Substitutions in a nanobody against ribosomal protein bS6

This site on the small ribosomal subunit protein bS6 from Parafilimonas posed a problem of mixed chemistry. A nanobody had to accommodate a hydrophobic loop, an acidic helix and a second loop bearing lysines and threonines, all with one binding face.

Target sequence: MNNYELMVIFTPVLSDDEFKAVQKKYADFVTENEGSVVHSNPWGLKSLAYPIQKKTTGIYWVLEYSAPSSFNEKLKIQLLRDEQVLRHLVTALDKYAVEYNAKKRSGVPTGIEKVEG

Starting nanobody: EVQLVESGGGQVETGGSLRLSCQASGSTFSIDKVAWFRQRPGKEREFVATISWSSGTTTYGSSVKGRFTISRDNAKSTVYLQMNSLKPEDTAVYYCYALLWFGESWGQGTQVTVSS

A model of the two together, with the target as the first chain:
Amino acid sequence: MNNYELMVIFTPVLSDDEFKAVQKKYADFVTENEGSVVHSNPWGLKSLAYPIQKKTTGIYWVLEYSAPSSFNEKLKIQLLRDEQVLRHLVTALDKYAVEYNAKKRSGVPTGIEKVEG
Amino acid sequence: EVQLVESGGGQVETGGSLRLSCQASGSTFSIDKVAWFRQRPGKEREFVATISWSSGTTTYGSSVKGRFTISRDNAKSTVYLQMNSLKPEDTAVYYCYALLWFGESWGQGTQVTVSS
């Protein structure tokens, strides 16, 4: 069991109900595959620092989870097949990154709340 | 490239109606979907409605369902947003947005003000 962070950038043309549904889809996929969701953070509509496919706008979602290392290949296949997904990034978190993220959520001063998109 | 020009904004009383227009020009065959977003004072830009250019399938934000209708006239390369039963909280700059097969385009926005 390892700790990960998934960042997804979705098409900006999602309704609020569709955005909730796609968050649930991937969170459920984690729990259905022996994983646990640590935190779900919908950042919402943001401007990208760099264009993706000549698009500068997207809807950001960040999911912290724990799962077997074999799970991430399944997750990436699902994300690549999803027409709503513009880009994704899975990052492994060490114990210091997990601790940092937990402190940030609890309001301990870290100074990092959002990514300017 | 696609350019978008919004029109039809203005001031209206609570309960009133407005119709916004978004005229697309350029490579309009490259459009996948057209959407309306709005930015209320002090808020981030939010999704309002979208329509598929080819199929006409529509989707609405929960706050506007039943009151707003998005439609298109592909012969005129124009998308409309019919806004009925307007409320003060609908006051915002409304932006037209085109999702393209290879990119995106934003309009400059049109102001809608709903007075009490």
């Amino acid at each position: 069991m390892n700790n990960y962070e998934l960042m997804v950038i979705f098409t900006p043309v999602l309704s609020d109900d569709e955005f909730k549904a796609v968050q649930k889809k991937y969170a459920d996929f984690v729990t259905e595959n022996e994983g646990s969701v640590v935190h779900s953070n919908p950042w919402g509509l943001k401007s990208l620092a760099y264009p993706i496919q000549k698009k500068t706008t997207g809807i950001y979602w960040v999911l912290e989870y724990s799962a077997p290392s074999s799970f991430n290949e399944k997750l990436k296949i699902q994300l690549l097949r999803d027409e709503q997904v513009l880009r994704h990034l899975v990052t492994a978190l060490d114990k210091y990154a997990v601790e940092y993220n937990a402190k940030k959520r609890s309001g301990v001063p870290t100074g990092i709340e959002k990514v300017e998109g | 490239e696609v350019q978008l020009v919004e029109s039809g904004g203005g001031q209206v009383e609570t309960g009133g109606s407005l119709r916004l227009s978004c005229q697309a020009s350029g490579s309009t065959f490259s459009i996948d979907k057209v959407a309306w977003f709005r930015q209320r004072p002090g808020k981030e830009r939010e999704f309002v409605a979208t329509i598929s250019w080819s199929s006409g399938t529509t989707t609405y934000g929960s706050s506007v369902k039943g009151r707003f209708t998005i439609s298109r006239d592909n012969a005129k390369s124009t998308v409309y947003l019919q806004m009925n039963s307007l409320k003060p909280e609908d006051t915002a700059v409304y932006y037209c947005y085109a999702l393209l097969w290879f990119g995106e385009s934003w309009g400059q926005g049109t102001q809608v003000t709903v007075s009490s």

Structures and outcomes here were all computed, with each substitution's effect deduced from a model of the complex rather than measured. Numbering runs sequentially along each chain, without an antibody scheme. Each round was compared with the parent, the best design up to that point.

The first round made L99W in the binder's CDR3, where leucine touched only the target's Lys55. Carrying L99W, the binder was predicted to attach more firmly, and it became the parent. Tryptophan kept Lys55 and reached the target's Thr11, Pro12, Val13 and Leu86, its broad ring probably covering nonpolar surface that leucine could not. The binder's Thr59 also met the target's Glu18.

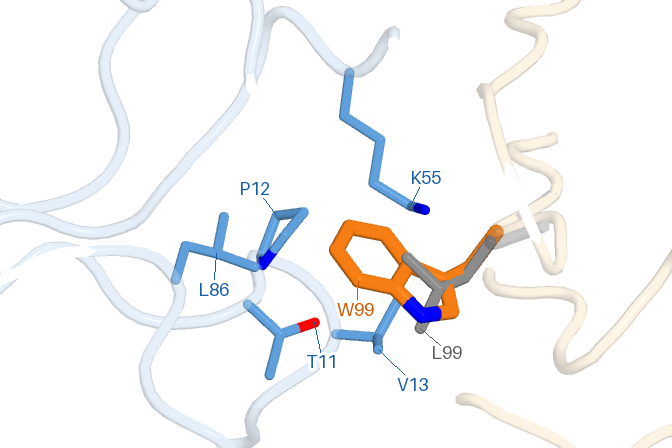
L99W beside target Thr11, Pro12, Val13, Lys55 and Leu86, with the old side chain gray, the new one orange and target residues blue. Only one of the repeated predictions is pictured each time, with dashes for its possible hydrogen bonds; a bond that most other predictions lack is treated as absent in the text.

Next came G103Y+E104G in CDR3. Gly103 shared a backbone hydrogen bond with the target's Gln53, while Glu104 lay against Lys55 and hydrogen-bonded to Thr56 and Thr57. Judged against the parent, the variant's predicted hold was far looser. The model could not place it reliably, and either crowding at 103 or losing the acid at 104 might have been responsible.

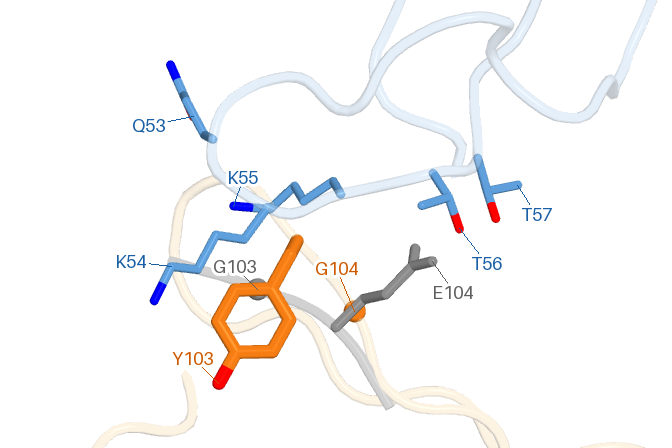
G103Y+E104G overlaid on the parent's pose, near target Gln53 through Thr57.

E104D shortened that same glutamate, the partner of the target's Lys55, Thr56 and Thr57. The variant was predicted to bind better and became the parent. Aspartate kept the Lys55 and Thr56 contacts, though not the bond to the Thr57 side chain. The contacts alone did not explain the gain, but a shorter acid may cost less to hold still.

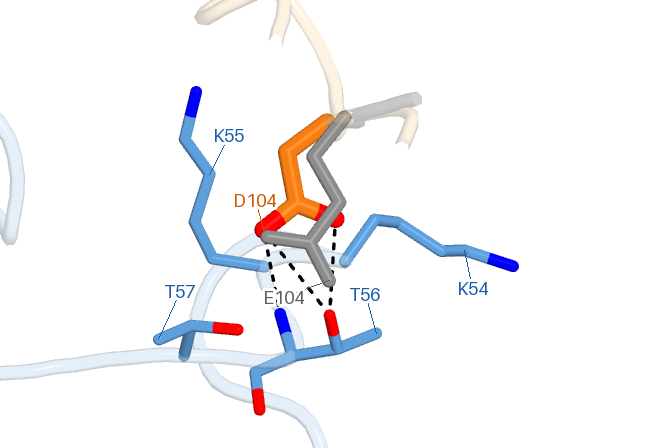
E104D beside target Lys54 through Thr57.

T59N altered the CDR2 threonine resting against the target's Glu18. With it, the binder was expected to attach about as firmly, so the parent stayed. Asparagine hydrogen-bonded to Glu18, perhaps merely replacing a bond that water would otherwise supply.

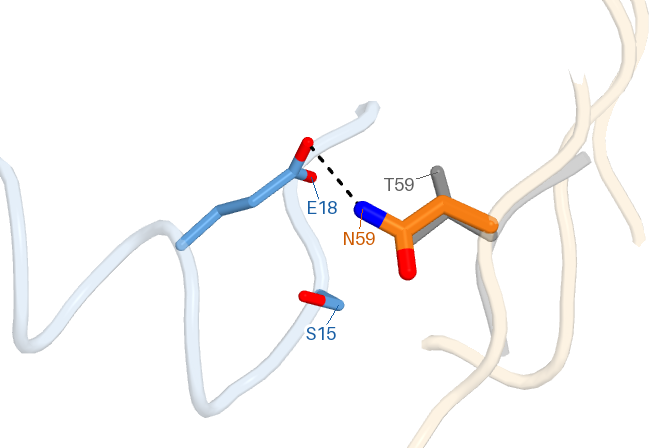
T59N beside target Ser15 and Glu18.

T59S+G103R changed that threonine by Glu18 together with the glycine whose backbone now bonded to the target's Gln53 and Lys55. The modelled hold was far looser than the parent's. Ser59 hydrogen-bonded to Glu18, while Arg103 leaned on Lys54 and lost the backbone bonds. That loss, with a positive charge set among lysines, was a plausible cause, although neither substitution was tested alone.

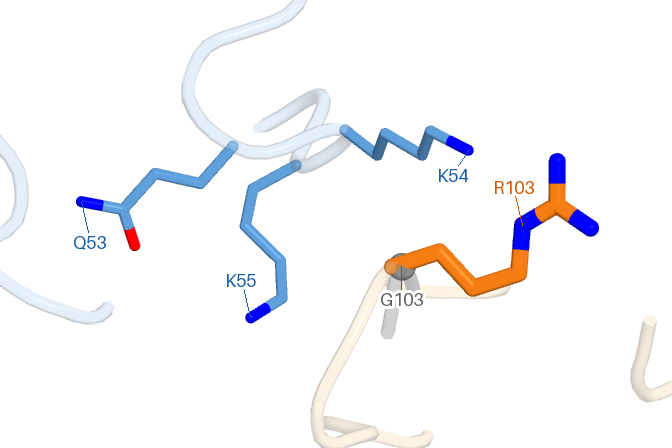
G103R beside target Gln53, Lys54 and Lys55.

Y97W enlarged the CDR3 tyrosine that lay against the target's Pro12 and Val13. The variant was predicted to bind far worse. No dependable complex emerged, suggesting that this space could not take the bulkier ring.

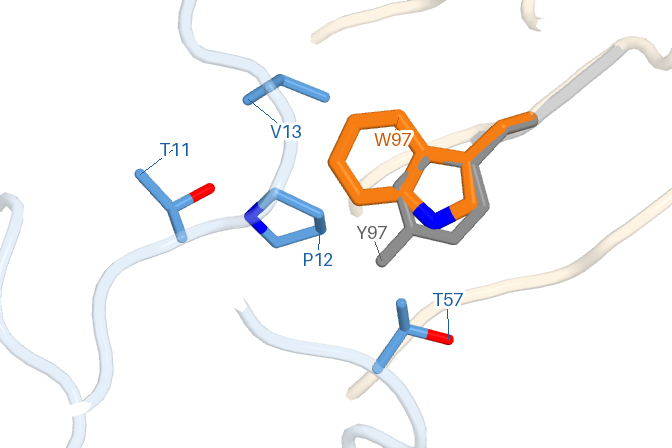
Y97W overlaid on the parent's pose, near target Thr11, Pro12, Val13 and Thr57.

D104S replaced the aspartate that touched the target's Lys55 and hydrogen-bonded to Thr56. Carrying it, the binder was predicted to attach far less firmly, and its position became uncertain. Serine can form hydrogen bonds, but presumably lacked the reach or charge needed here.

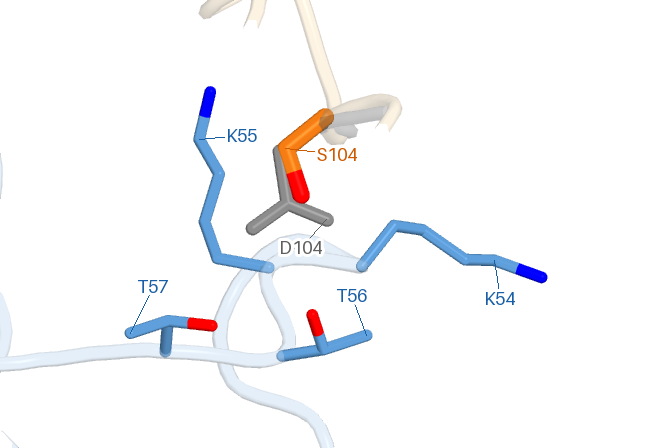
D104S overlaid on the parent's pose, near target Lys54 through Thr57.

L100P changed a CDR3 residue whose backbone hydrogen-bonded to the target's Lys55. Against the parent, the computed hold was far looser, with no trustworthy arrangement of the two chains. Proline lacks an amide hydrogen and restricts the backbone, so it may have broken that bond or reshaped the loop.

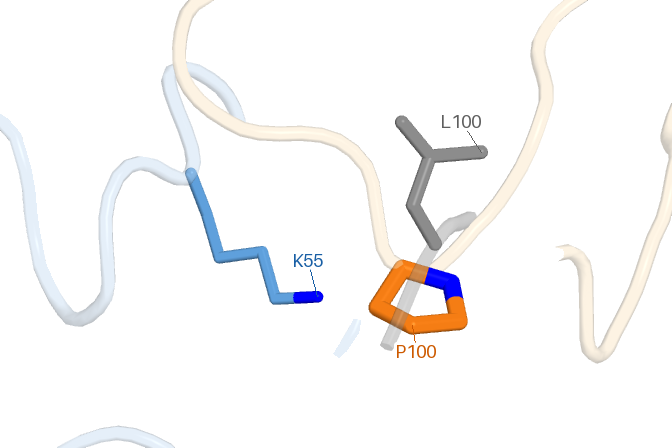
L100P overlaid on the parent's pose, near target Lys55.

T59H+Y97I replaced the threonine touching the target's Glu18 and the tyrosine covering Pro12 and Val13. The variant was predicted to bind far worse and could not be placed with confidence. Isoleucine may have fitted the tyrosine's space poorly, but a contribution from histidine could not be excluded.

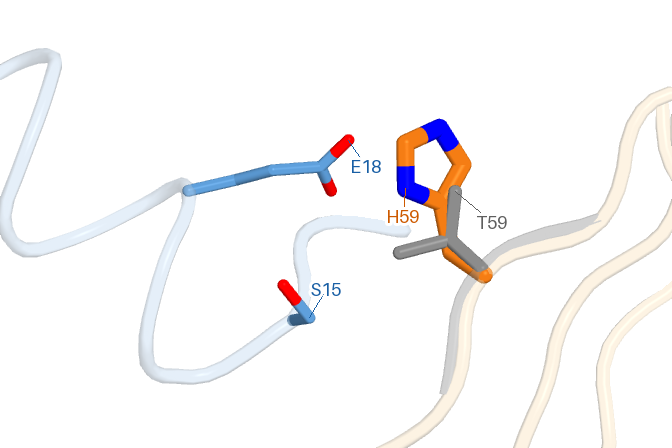
T59H overlaid on the parent's pose, near target Ser15 and Glu18.

T50R+W101E changed two lightly engaged residues: Thr50 in CDR2 grazed the target's Val13, and Trp101 in CDR3 brushed Lys55. With both, the binder was expected to attach more firmly, and it became the parent. Arg50 lay along Val13, hydrogen-bonded to its backbone and formed a salt bridge with Glu18, while Glu101 bonded to Lys55 through its own backbone. Each new charge complemented its surroundings, so either or both could have helped.

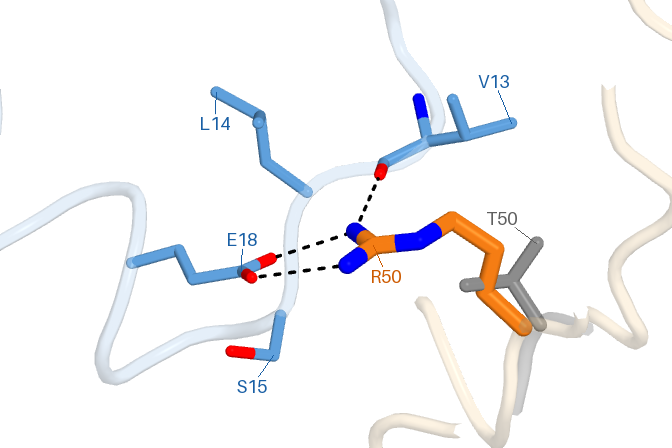
T50R beside target Val13, Leu14, Ser15 and Glu18.

E101K+D104Y replaced the binder's Glu101, bonded to the target's Lys55, and Asp104, which touched Lys55 and bonded to Thr56 and the Thr57 backbone. The predicted hold was far looser than the parent's, and the model found no convincing placement. Removing two acids and adding a base probably suited the target's lysines poorly, though tyrosine's bulk might also have mattered.

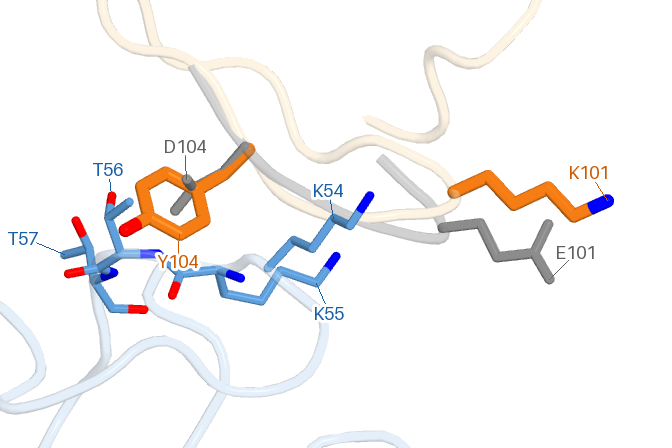
E101K+D104Y overlaid on the parent's pose, near target Lys54 through Thr57.

D104H exchanged only the aspartate facing the target's Lys55, Thr56 and Thr57. The variant was predicted to bind worse. Histidine kept the Lys55 and Thr56 contacts but lost the Thr57 bond. Elsewhere, the binder's Phe37 gained Val13, but its Arg45 left the target's Leu45, and its Gly103 and Trp106 lost bonds to Lys55 and Thr57, respectively. The larger, mostly neutral ring seemed to shift the interface.

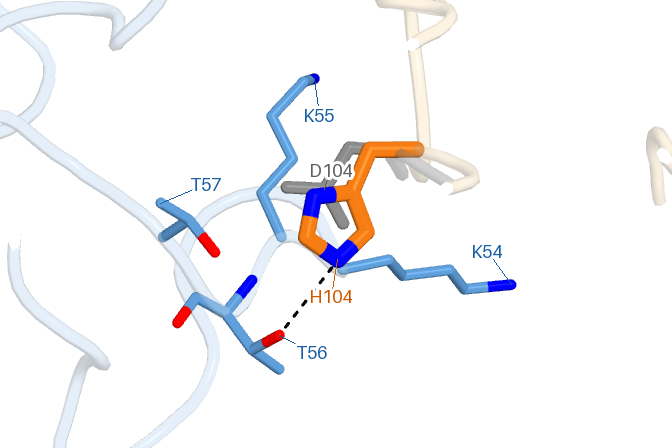
D104H beside target Lys54 through Thr57.

A35V enlarged a CDR1 alanine touching the target's Val13. Carrying it, the binder was predicted to attach with roughly equal firmness, and the parent was kept. Valine retained the contact, and the binder's Lys33 and Trp99 now reached Val13 too. That residue was perhaps already covered well enough.

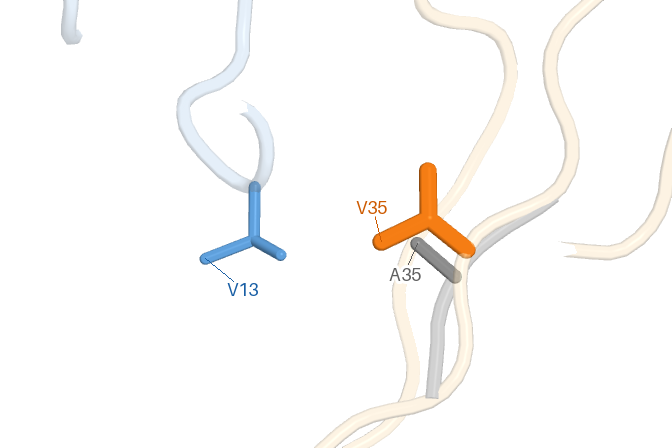
A35V beside target Val13.

D104N swapped the aspartate at the target's Lys55, Thr56 and Thr57 for a neutral residue of nearly the same shape. Compared with the parent, the modelled hold was looser. Asparagine still touched Lys55 and hydrogen-bonded to Thr56 but lost the Thr57 backbone bond, while the binder's Phe37 gained Val13. With size barely changed, the result pointed to the carboxylate, which is both negative and a strong hydrogen-bond acceptor.

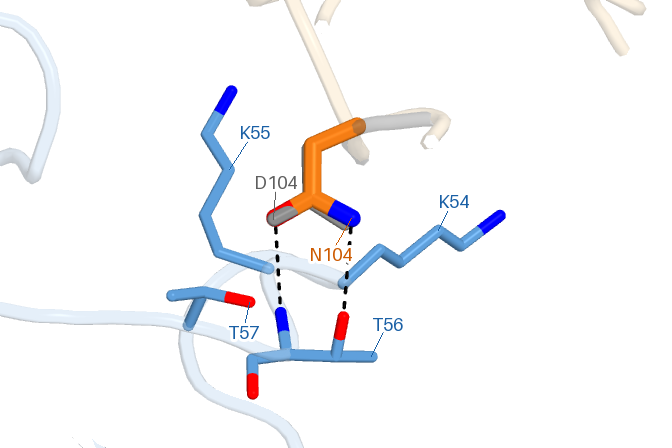
D104N beside target Lys54 through Thr57.

Y97V+W99F shrank the tyrosine on the target's Pro12 and Val13 and the tryptophan spanning Thr11, Pro12, Lys55 and Leu86. The variant was predicted to bind far worse, and its placement was unreliable. Too little nonpolar surface may have remained around Pro12, though the two effects could not be separated.

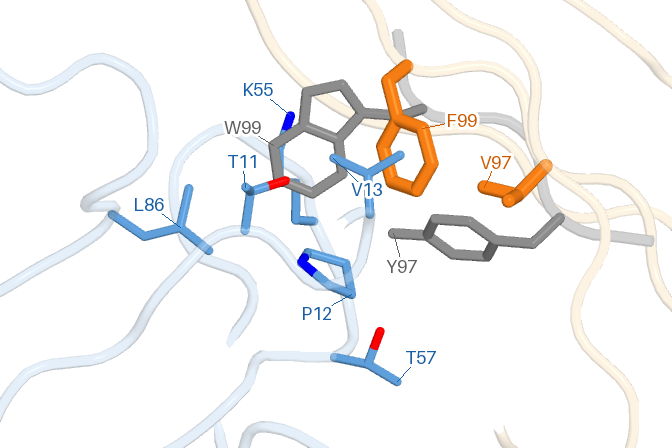
Y97V+W99F beside target Thr11, Pro12, Val13, Lys55, Thr57 and Leu86.

R50K replaced the arginine that engaged the target's Val13 and Glu18. With lysine, the binder was expected to attach about as firmly, so arginine stayed. The Val13 contact, the bond to its backbone and the salt bridge all persisted, suggesting that either long, positive side chain could serve.

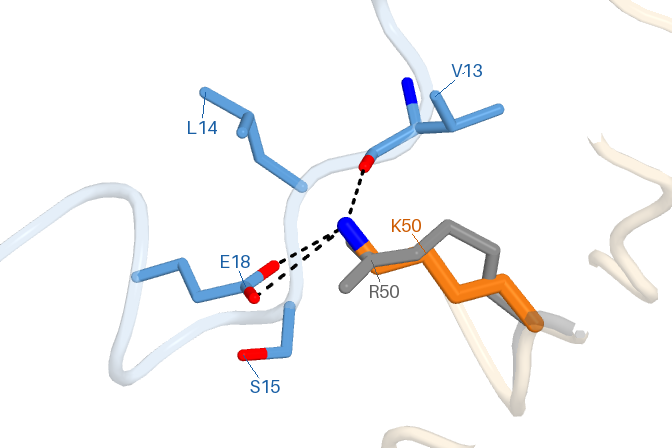
R50K beside target Val13, Leu14, Ser15 and Glu18.

F102R changed the CDR3 phenylalanine lying against the target's Gln53. The computed hold was neither clearly firmer nor looser than the parent's, and phenylalanine was retained. Arginine rested on Lys54 instead. This side chain apparently mattered little, and a positive charge was not harmful everywhere along the loop.

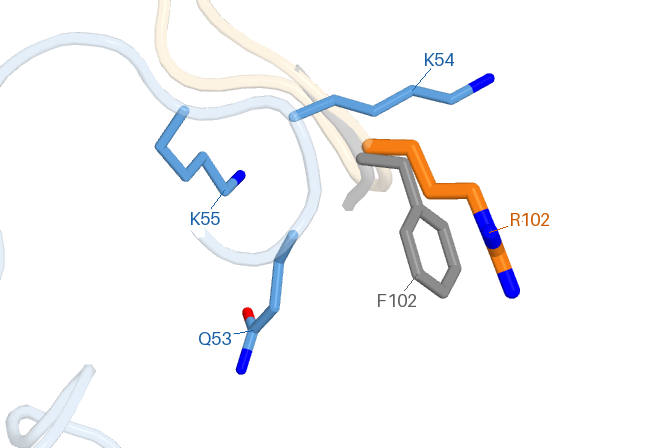
F102R beside target Gln53, Lys54 and Lys55.

W99L+G103D replaced the tryptophan touching the target's Thr11, Pro12, Lys55 and Leu86, and the glycine bonded to Gln53 and Lys55. The variant was predicted to bind worse and was set aside. Leu99 reached only Lys55, Asp103 lay against Lys54 without glycine's backbone bonds, and the binder's Leu100 lost its bond to Lys55. The first round suggested that losing tryptophan was costly, leaving aspartate's share uncertain.

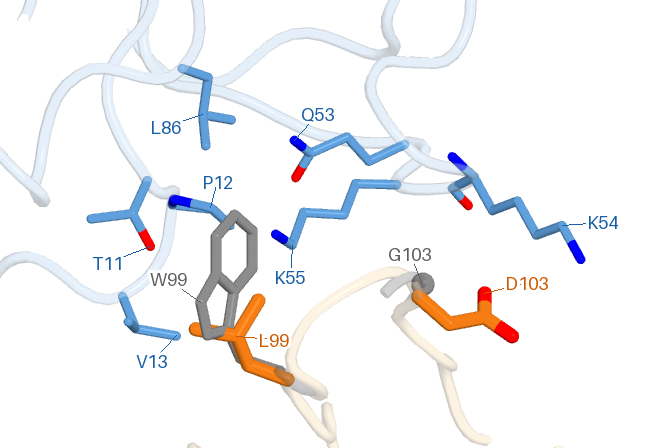
W99L+G103D beside target Thr11, Pro12, Val13, Gln53, Lys54, Lys55 and Leu86.

The best design overall carried T50R+L99W+W101E+E104D. It was predicted to bind far better than the starting nanobody, with a confidently modelled interface.

Final nanobody: EVQLVESGGGQVETGGSLRLSCQASGSTFSIDKVAWFRQRPGKEREFVARISWSSGTTTYGSSVKGRFTISRDNAKSTVYLQMNSLKPEDTAVYYCYAWLEFGDSWGQGTQVTVSS

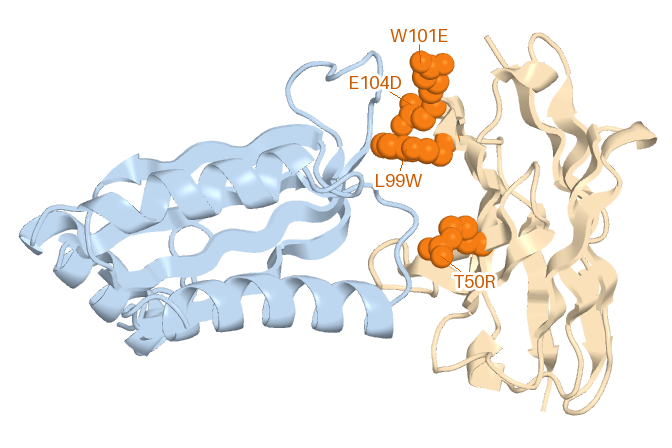
The final complex, with the target pale blue, the binder pale orange and the side chains that differ from the start as orange spheres.

The predictions favored aromatic cover for the target's hydrophobic loop: binder Tyr97 over Pro12 and Val13, and Trp99 reaching from Pro12 to Leu86 and Lys55. The binder's framework residues Phe37, Phe47, Arg45, Ser62 and Trp106 also made contacts but were never varied. Toward the target's Val13 backbone and Glu18, arginine and lysine served equally at binder position 50.

Along the target's Gln53 to Thr57 loop, the predictions favored an acid at binder position 104, preferably aspartate, and a CDR3 backbone free to hydrogen-bond at 100, 101 and 103. Conservative changes at 35 and 59, and arginine at 102, made little difference. They argued against neutral residues at 104, proline at 100 and tryptophan at 97. Smaller residues at 97 and replacements for Gly103 also looked best avoided, although these were only tried alongside other substitutions.